The target is a DUF7768 domain-containing protein, of which the sequence shown may be just one domain. Its binding site is a helical surface where hydrophobic side chains lie beside polar and charged ones.

Target sequence: MKKVYICSPYRPTGQNPEAERKRNVEKAQTACRLAIDAGYLPLAPHLYFTQMLNDDELFERFLGMAYGSLWLDEADEMWVIGTELSDGMKQELEYARKKNIPVTMKKV

The binder is a nanobody, and it starts as: QVQLQESGGGLVQAGGSLRLSCKASGIDLSTYFMTWYRQAPGKERELVALIFFEGLRDTVDSVKGRFTISRDNVQNTVYLEMNNLKPEDTAVYYCNAFDPERYVHYWGQGTQVTVSS

Predicted structure:
């Protein structure tokens, strides 16, 4: 079974952070469902580690991102969700390119 | 064997600037989660700034806009540029390398920064 890393925004950037975070989570969940329906195992670190780590604490945020990179090492490909890339998404995309992980842009 | 050596500390007037260096040996910095911590007398050691594998970086709010972490992978060195220093920045500053796969921290010996008013 192929594994796909779901690269999508999590952190809010606007003035309504709770609503934005909720929409980002829902978008990531939708992308995971598309992956499941296509026969992939989705890897979504920002849906998982943010439940146990406080993304508002600097070390914990970056620890979650480090764990995400370890999961990305296990992925067969990456799906980038949407057209606006957050700083975290840019870092993940650069990492994937350096590791020669195939990248596909997806709309959800 | 991993070794981290800080340098660049010293005495500086309030409003001044310093650049701390952390020279690493025994590791390739590009694969490590690098941080600066500081410890003021009688206080707990606190995180100041960190830089991720591919250069994503941030600082804690108390130093945002004044401190910048950076790295030079050719020299295997991490920097902390400190501007607009305040007396409350007085502390021993420690370099830390974190290996997330092994969950291991490596520490330098620290460098003293003293900011006079």
């Amino acid at each position: 079974m192929k594994k796909v890393y779901i690269c999508s925004p999590y952190r809010p950037t606007g003035q309504n952070p709770e609503a934005e975070r909720k929409r980002n989570v829902e978008k990531a969940q939708t992308a995971c469902r598309l992956a499941i329906d296509a026969g992939y195992l989705p890897l979504a670190p920002h849906l998982y580690f943010t439940q146990m780590l406080n993304d508002d604490e600097l070390f914990e945020r970056f620890l979650g991102m480090a764990y995400g990179s370890l999961w990305l090492d296990e992925a067969d490909e990456m799906w980038v969700i949407g057209t606006e890339l957050s700083d975290g998404m840019k870092q993940e995309l650069e990492y994937a390119r350096k590791k020669n992980i195939p990248v596909t842009m997806k709309k959800v | 064997q991993v070794q981290l050596q800080e340098s660049g500390g010293g005495l500086v007037q309030a409003g001044g600037s310093l650049r701390l260096s952390c020279k690493a040996s025994g590791i390739d910095l590009s694969t490590y989660f690098m941080t600066w911590y500081r410890q003021a007398p009688g206080k707990e050691r606190e995180l100041v700034a960190l830089i991720f594998f591919e250069g994503l970086r941030d600082t804690v709010d108390s130093v945002k806009g004044r401190f910048t972490i950076s790295r030079d992978n050719v020299q295997n060195t991490v920097y902390l540029e400190m501007n607009n220093l305040k007396p409350e920045d007085t502390a021993v500053y420690y370099c830390n390398a974190f290996d997330p796969e092994r969950y291991v921290h490596y520490w330098g010996q620290g460098t003293q920064v003293t900011v006079s008013s």

Numbering runs sequentially along each chain and follows no antibody scheme. The structures are computed, and every gain or loss is a model's judgment of the interface, not a measurement. Each mutant is built from the best design so far, called the working design, and compared with it.

What happens when the binder takes Phe33→Ile in CDR1 and Phe53→Tyr in CDR2? Phe33 rests on the target's Phe59 and Phe62, and Phe53 on its Ser69 and Tyr95. The result is a predicted gain, and this mutant becomes the working design. Ile33 keeps Phe62, Tyr53 keeps the same partners, and the binder's Leu50 picks up Phe59. The smaller residue at 33 may let its neighbours settle, but neither mutation is tested alone.

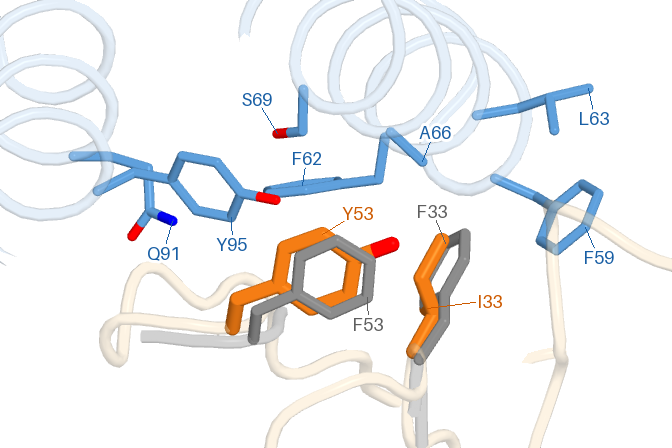
Phe33→Ile and Phe53→Tyr, with old side chains in gray, new ones in orange and target residues, including Phe59, Phe62, Ser69 and Tyr95, in blue. These views use one predicted model apiece and draw its polar contacts as dashes; the discussion ignores those that don't recur across predictions.

How does Tyr53→Arg fare with Tyr103→Thr in CDR3? Tyr53 lies against the target's Ser69 and Tyr95, and Tyr103 against its Leu63. Predicted binding is essentially unchanged, so the working design stays. Arg53 forms a salt bridge with the target's Asp73 and hydrogen bonds to Tyr95 and the Ser69 backbone, while Thr103 finds no steady partner. New polar bonds may be offsetting lost packing.

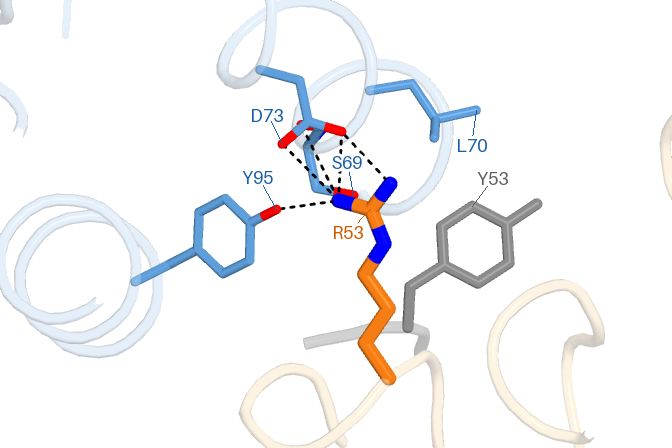
Tyr53→Arg near the target's Ser69, Asp73 and Tyr95, with the old binder overlaid on the new pose.

What about Glu54→His with Pro100→Leu? Glu54 pairs with the target's Lys98, bonds through its backbone to Gln91 and sits near the like-charged Glu94; Pro100 touches Ala66. The mutant is predicted to bind about as well and is set aside. His54 hydrogen bonds to the target's Ser69, Asp73 and Tyr95, and Leu100 meets Leu63 and Tyr67, apparently an even trade.

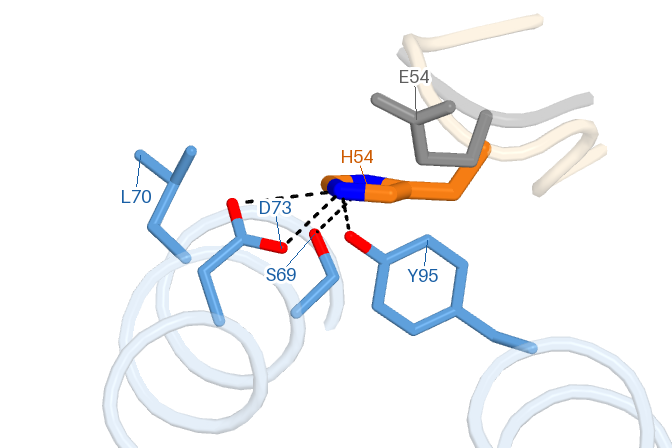
Glu54→His near the target's Ser69, Asp73 and Tyr95, with the old binder overlaid.

Where do Tyr103→Phe and His105→Tyr lead? These CDR3 residues contact the target's Leu63 and Phe59, respectively. Predicted binding is reduced. Phe103 only grazes the target's Tyr67, and Tyr105 hardly reaches Phe59. Both positions remain aromatic, but the new rings seem to fit less closely.

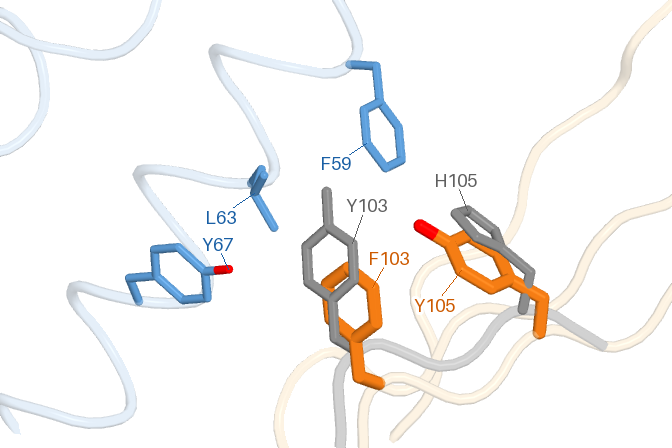
Tyr103→Phe and His105→Tyr beside the target's Phe59, Leu63 and Tyr67.

What follows from Ile33→Leu and Phe52→Ser? Ile33 touches the target's Phe62, while Phe52 spans Phe62, Met65, Ala66 and Gln91. This is a poorer predicted binder. Leu33 adds the target's Phe59, but Ser52 retains only Phe62. Removing a large ring probably leaves hydrophobic surface uncovered.

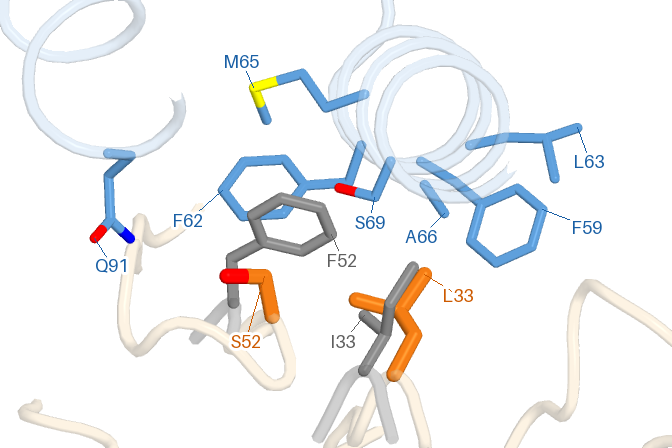
Ile33→Leu and Phe52→Ser with the target's Phe59, Phe62, Met65, Ala66 and Gln91.

How does the binder respond to Ile33→Pro and Gly55→Glu? Ile33 sits on the target's Phe62, and Gly55 just brushes its Gln91. The predicted loss is large. No reliable pose emerges, so contacts cannot explain it. Proline may distort the backbone, or glutamate may be repelled by nearby target acids.

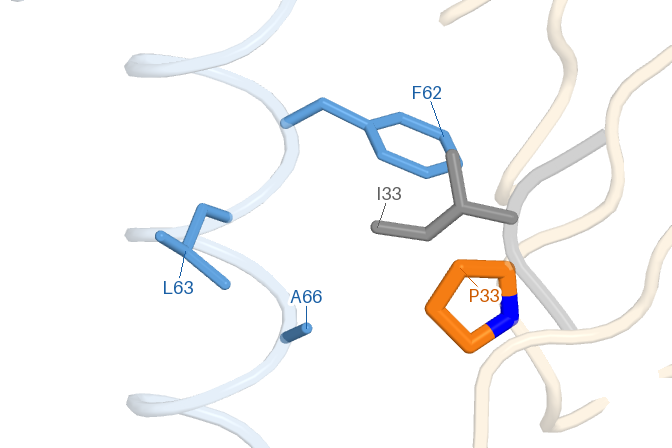
Ile33→Pro with the target's Phe62, Leu63 and Ala66.

What do Phe52→Tyr and Tyr103→Trp do? Phe52 covers the target's Phe62, Met65, Ala66 and Gln91, and Tyr103 meets Leu63. The mutant is predicted to bind worse. Trp103 holds on to Leu63, but Tyr52 keeps only Ala66. The added hydroxyl may be hard to accommodate against this largely nonpolar patch.

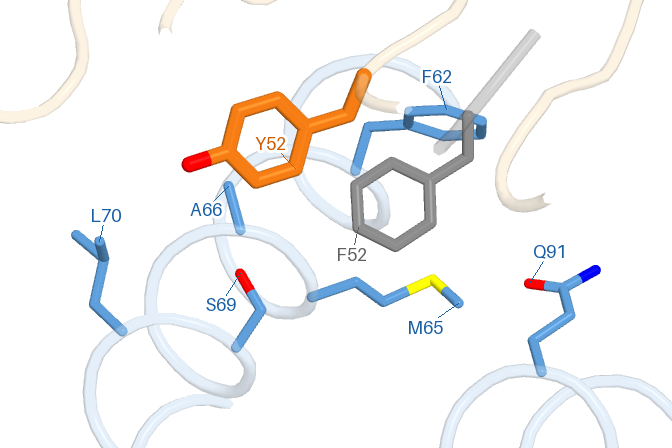
Phe52→Tyr with the target's Phe62, Met65, Ala66 and Gln91.

What if CDR2 takes Tyr53→Asn and Glu54→Asp? Tyr53 leans on the target's Ser69 and Tyr95, while Glu54 reaches Gln91, Glu94, Tyr95 and Lys98. The pair brings a predicted loss. Asp54 preserves only the Lys98 salt bridge, and Asn53 scarcely touches Gln91. The shorter side chains probably cover too little of the target.

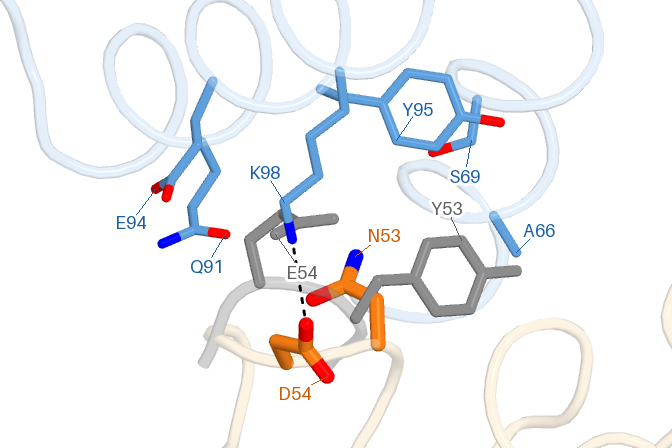
Tyr53→Asn and Glu54→Asp near the target's Ser69, Gln91, Tyr95 and Lys98.

How does Tyr53→Arg do alongside Glu101→Thr? Tyr53 contacts the target's Ser69 and Tyr95, and Glu101 its Leu70. Predicted binding stays level, and the working design is retained. Arg53 again bonds to the target's Ser69, Asp73 and Tyr95, but Thr101 has no lasting contact and the binder's Phe52 loses Met65 and Gln91. These changes may cancel.

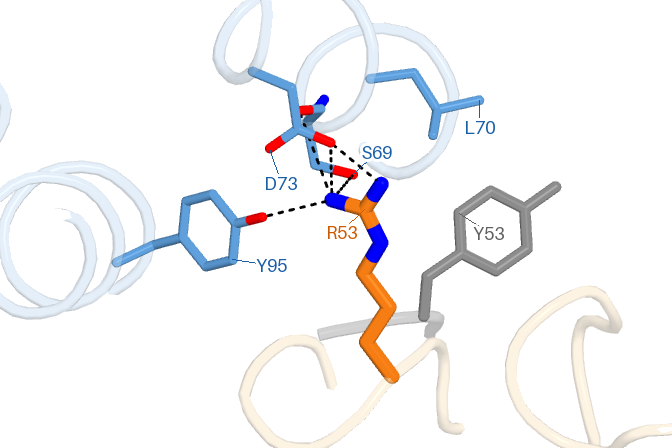
Tyr53→Arg by the target's Ser69, Asp73 and Tyr95, with the old binder overlaid.

What comes of Leu50→Ser and Gly55→Trp, both in CDR2? Leu50 lies across the target's Leu58, Phe59 and Phe62, while Gly55 barely meets Gln91. Predicted binding is improved, and both mutations enter the working design. Ser50 keeps only Phe62, but Trp55 packs against the target's Ser69, Gln91, Glu92 and Tyr95. The pose shifts too, with the binder's Ile33 gaining Leu63 and Ala66 and its Phe52 trading Met65 and Gln91 for Leu70. The broad indole ring, filling space that glycine leaves empty, is a plausible cause, though Ser50 may contribute.

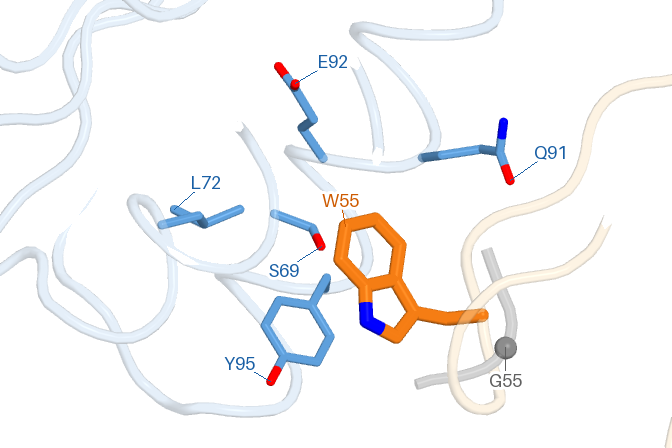
Gly55→Trp among the target's Ser69, Gln91, Glu92 and Tyr95, with the old binder overlaid.

What is the effect of Tyr53→Trp with Phe98→Asn? Tyr53 now rests on the target's Leu70, and Phe98 of CDR3 on its Phe59. The outcome is a predicted loss. Trp53 keeps Leu70 and adds a hydrogen bond to the target's Ser69, and Asn98 still touches Phe59. The contacts do not explain the drop, although an amide may be a weaker partner for Phe59 than a ring.

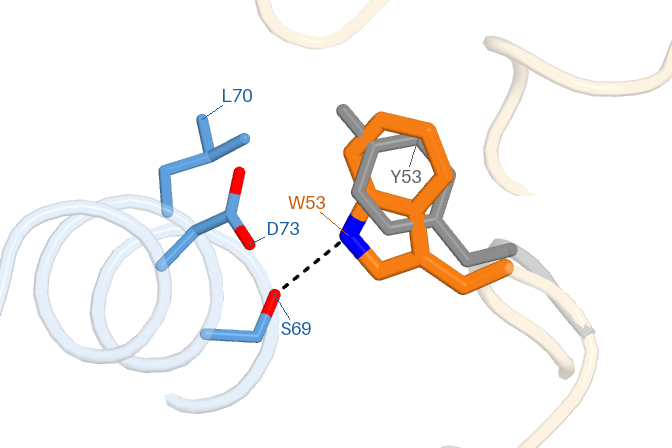
Tyr53→Trp beside the target's Ser69, Leu70 and Asp73.

And Ile51→Val together with Tyr53→Arg? Ile51 only skims the target's Phe62, and Tyr53 lies on its Leu70. The mutant is a better predicted binder and takes over as the working design. Val51 remains marginal, while Arg53 keeps Leu70, hydrogen bonds to the target's Ser69 and Tyr95, and pairs with Asp73. The earlier Arg53 mutants, which brought no predicted gain, lacked Ser50 and Trp55 and each gave up a CDR3 contact. Context therefore seems to matter, and Val51 may play a part.

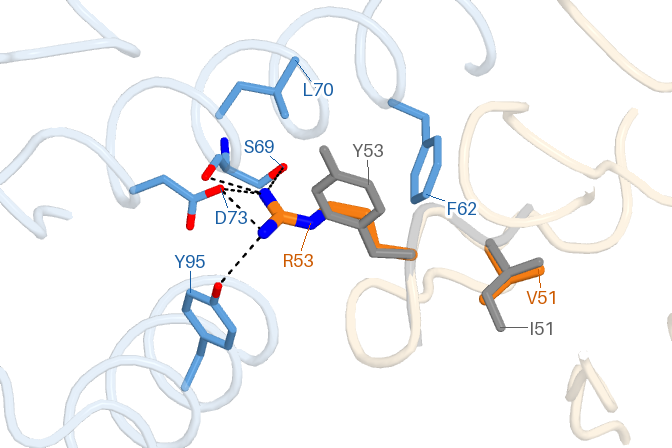
Ile51→Val and Tyr53→Arg with the target's Phe62, Ser69, Leu70, Asp73 and Tyr95.

How do Phe52→Tyr and Leu56→Phe play out? Both original residues contact the target's Phe62 and Ala66, with Phe52 also on Leu70 and Leu56 on Met65. The mutant is predicted to bind much worse. Tyr52 keeps only Ala66, Phe56 only Met65, and the binder's Arg53 loses its bonds to Ser69. Extra bulk probably unseats the loop.

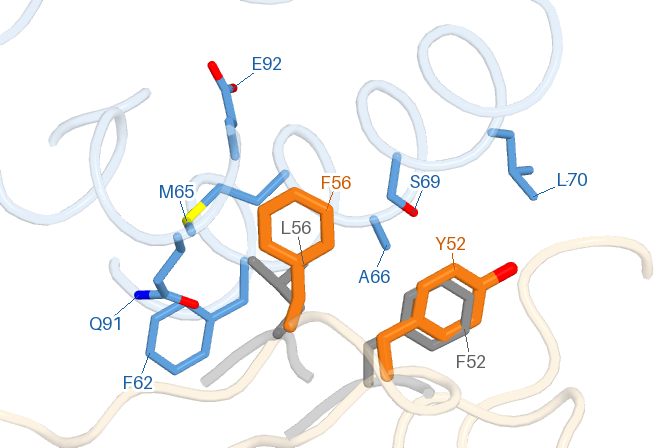
Phe52→Tyr and Leu56→Phe with the target's Phe62, Met65, Ala66 and Leu70.

What results from Arg53→Gln and Arg57→Gly? Arg53 engages the target's Ser69, Leu70, Asp73 and Tyr95, and the backbone of Arg57 bonds to its Gln91. Predicted binding is sharply reduced. Gln53 makes only glancing contacts, and Gly57 merely brushes the target's Phe62. Glutamine cannot form the salt bridge, and glycine may loosen the loop.

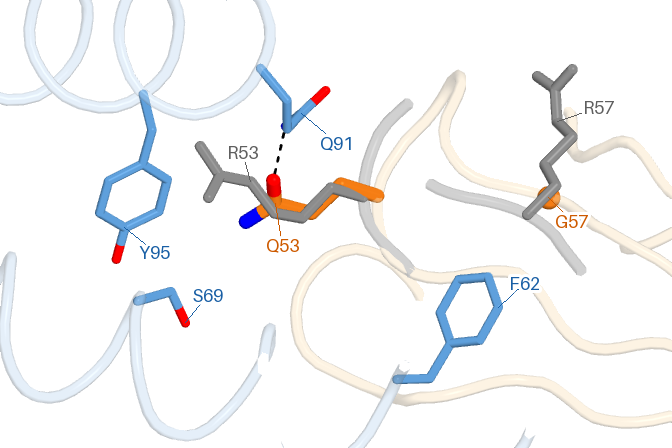
Arg53→Gln and Arg57→Gly near the target's Phe62, Ser69, Gln91 and Tyr95, with the old binder overlaid.

What about Arg53→His with Trp55→Val? Arg53 holds the target's Ser69, Asp73 and Tyr95 and touches Leu70, while Trp55 covers Ser69, Gln91, Glu92 and Tyr95. A large predicted loss follows. His53 bonds to Ser69 but misses Asp73, and Val55 moves to the target's Glu94, Tyr95 and Lys98. Losing the charge pair and the broad ring together is the likely cost.

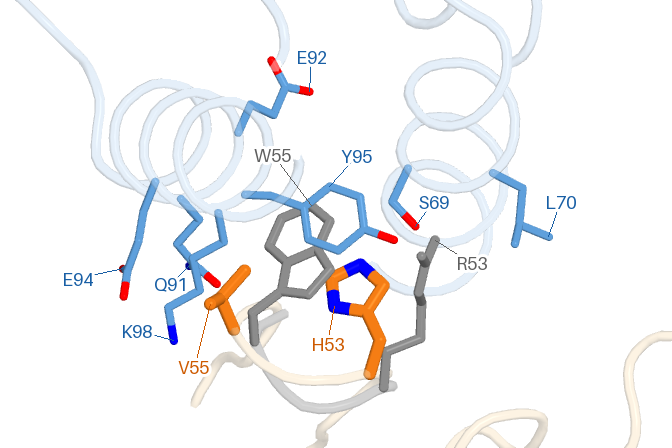
Arg53→His and Trp55→Val with the target's Ser69, Gln91, Glu92, Glu94, Tyr95 and Lys98.

What do Asp58→Ser and Tyr103→Leu change? Asp58 touches the target's Phe62, and Tyr103 by now hardly reaches its Leu63. Predicted binding is about the same, and the mutations are not kept. Ser58 still meets Phe62 and Leu103 has no steady partner, suggesting that neither original side chain contributes much in this pose.

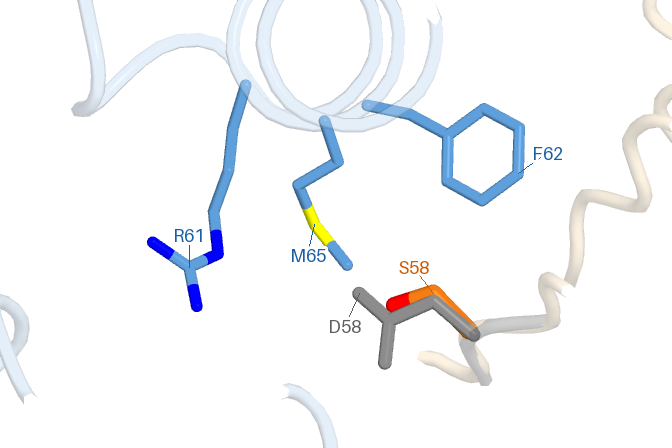
Asp58→Ser beside the target's Arg61, Phe62 and Met65.

The best design overall carries Phe33→Ile, Leu50→Ser, Ile51→Val, Phe53→Arg and Gly55→Trp. It is predicted to bind far better than the starting nanobody, and its interface is modelled with confidence.

Final sequence: QVQLQESGGGLVQAGGSLRLSCKASGIDLSTYIMTWYRQAPGKERELVASVFREWLRDTVDSVKGRFTISRDNVQNTVYLEMNNLKPEDTAVYYCNAFDPERYVHYWGQGTQVTVSS

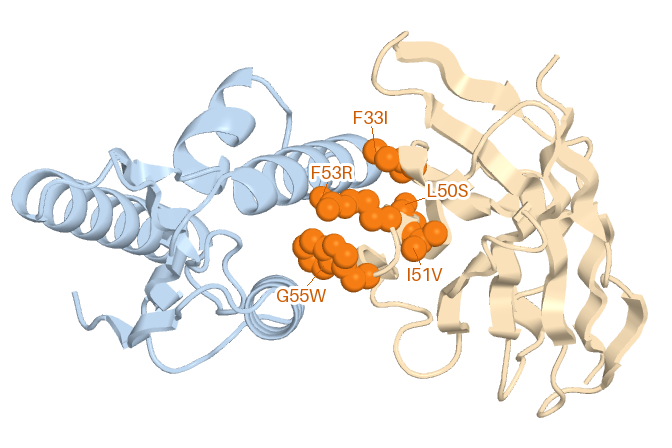
The final complex, with the target in pale blue, the binder in pale orange and side chains that differ from the start as orange spheres.

For this target, the predictions favor close hydrophobic packing over its Phe62, Leu63, Met65, Ala66 and Leu70, supplied by the binder's Ile33, Phe52 and Leu56. The target's Phe59 is covered by the binder's Phe98, His105 and framework Leu47. At the polar side of the site, they favor a long, positive side chain at binder position 53, reaching the target's Ser69, Asp73 and Tyr95, together with a broad ring at 55 against Gln91, Glu92 and Tyr95. The binder's Arg57 backbone bonds to the target's Gln91, and its framework Lys64 pairs with Asp87, while positions 58 and 103 appear more forgiving in the final pose.

Because the mutations come in pairs, individual blame is uncertain. Still, the predictions argue against serine or tyrosine at binder position 52, shorter neutral residues at 53, a bulkier 56, valine for Trp55, asparagine at 98, glycine at 57, and proline at 33 combined with glutamate at 55.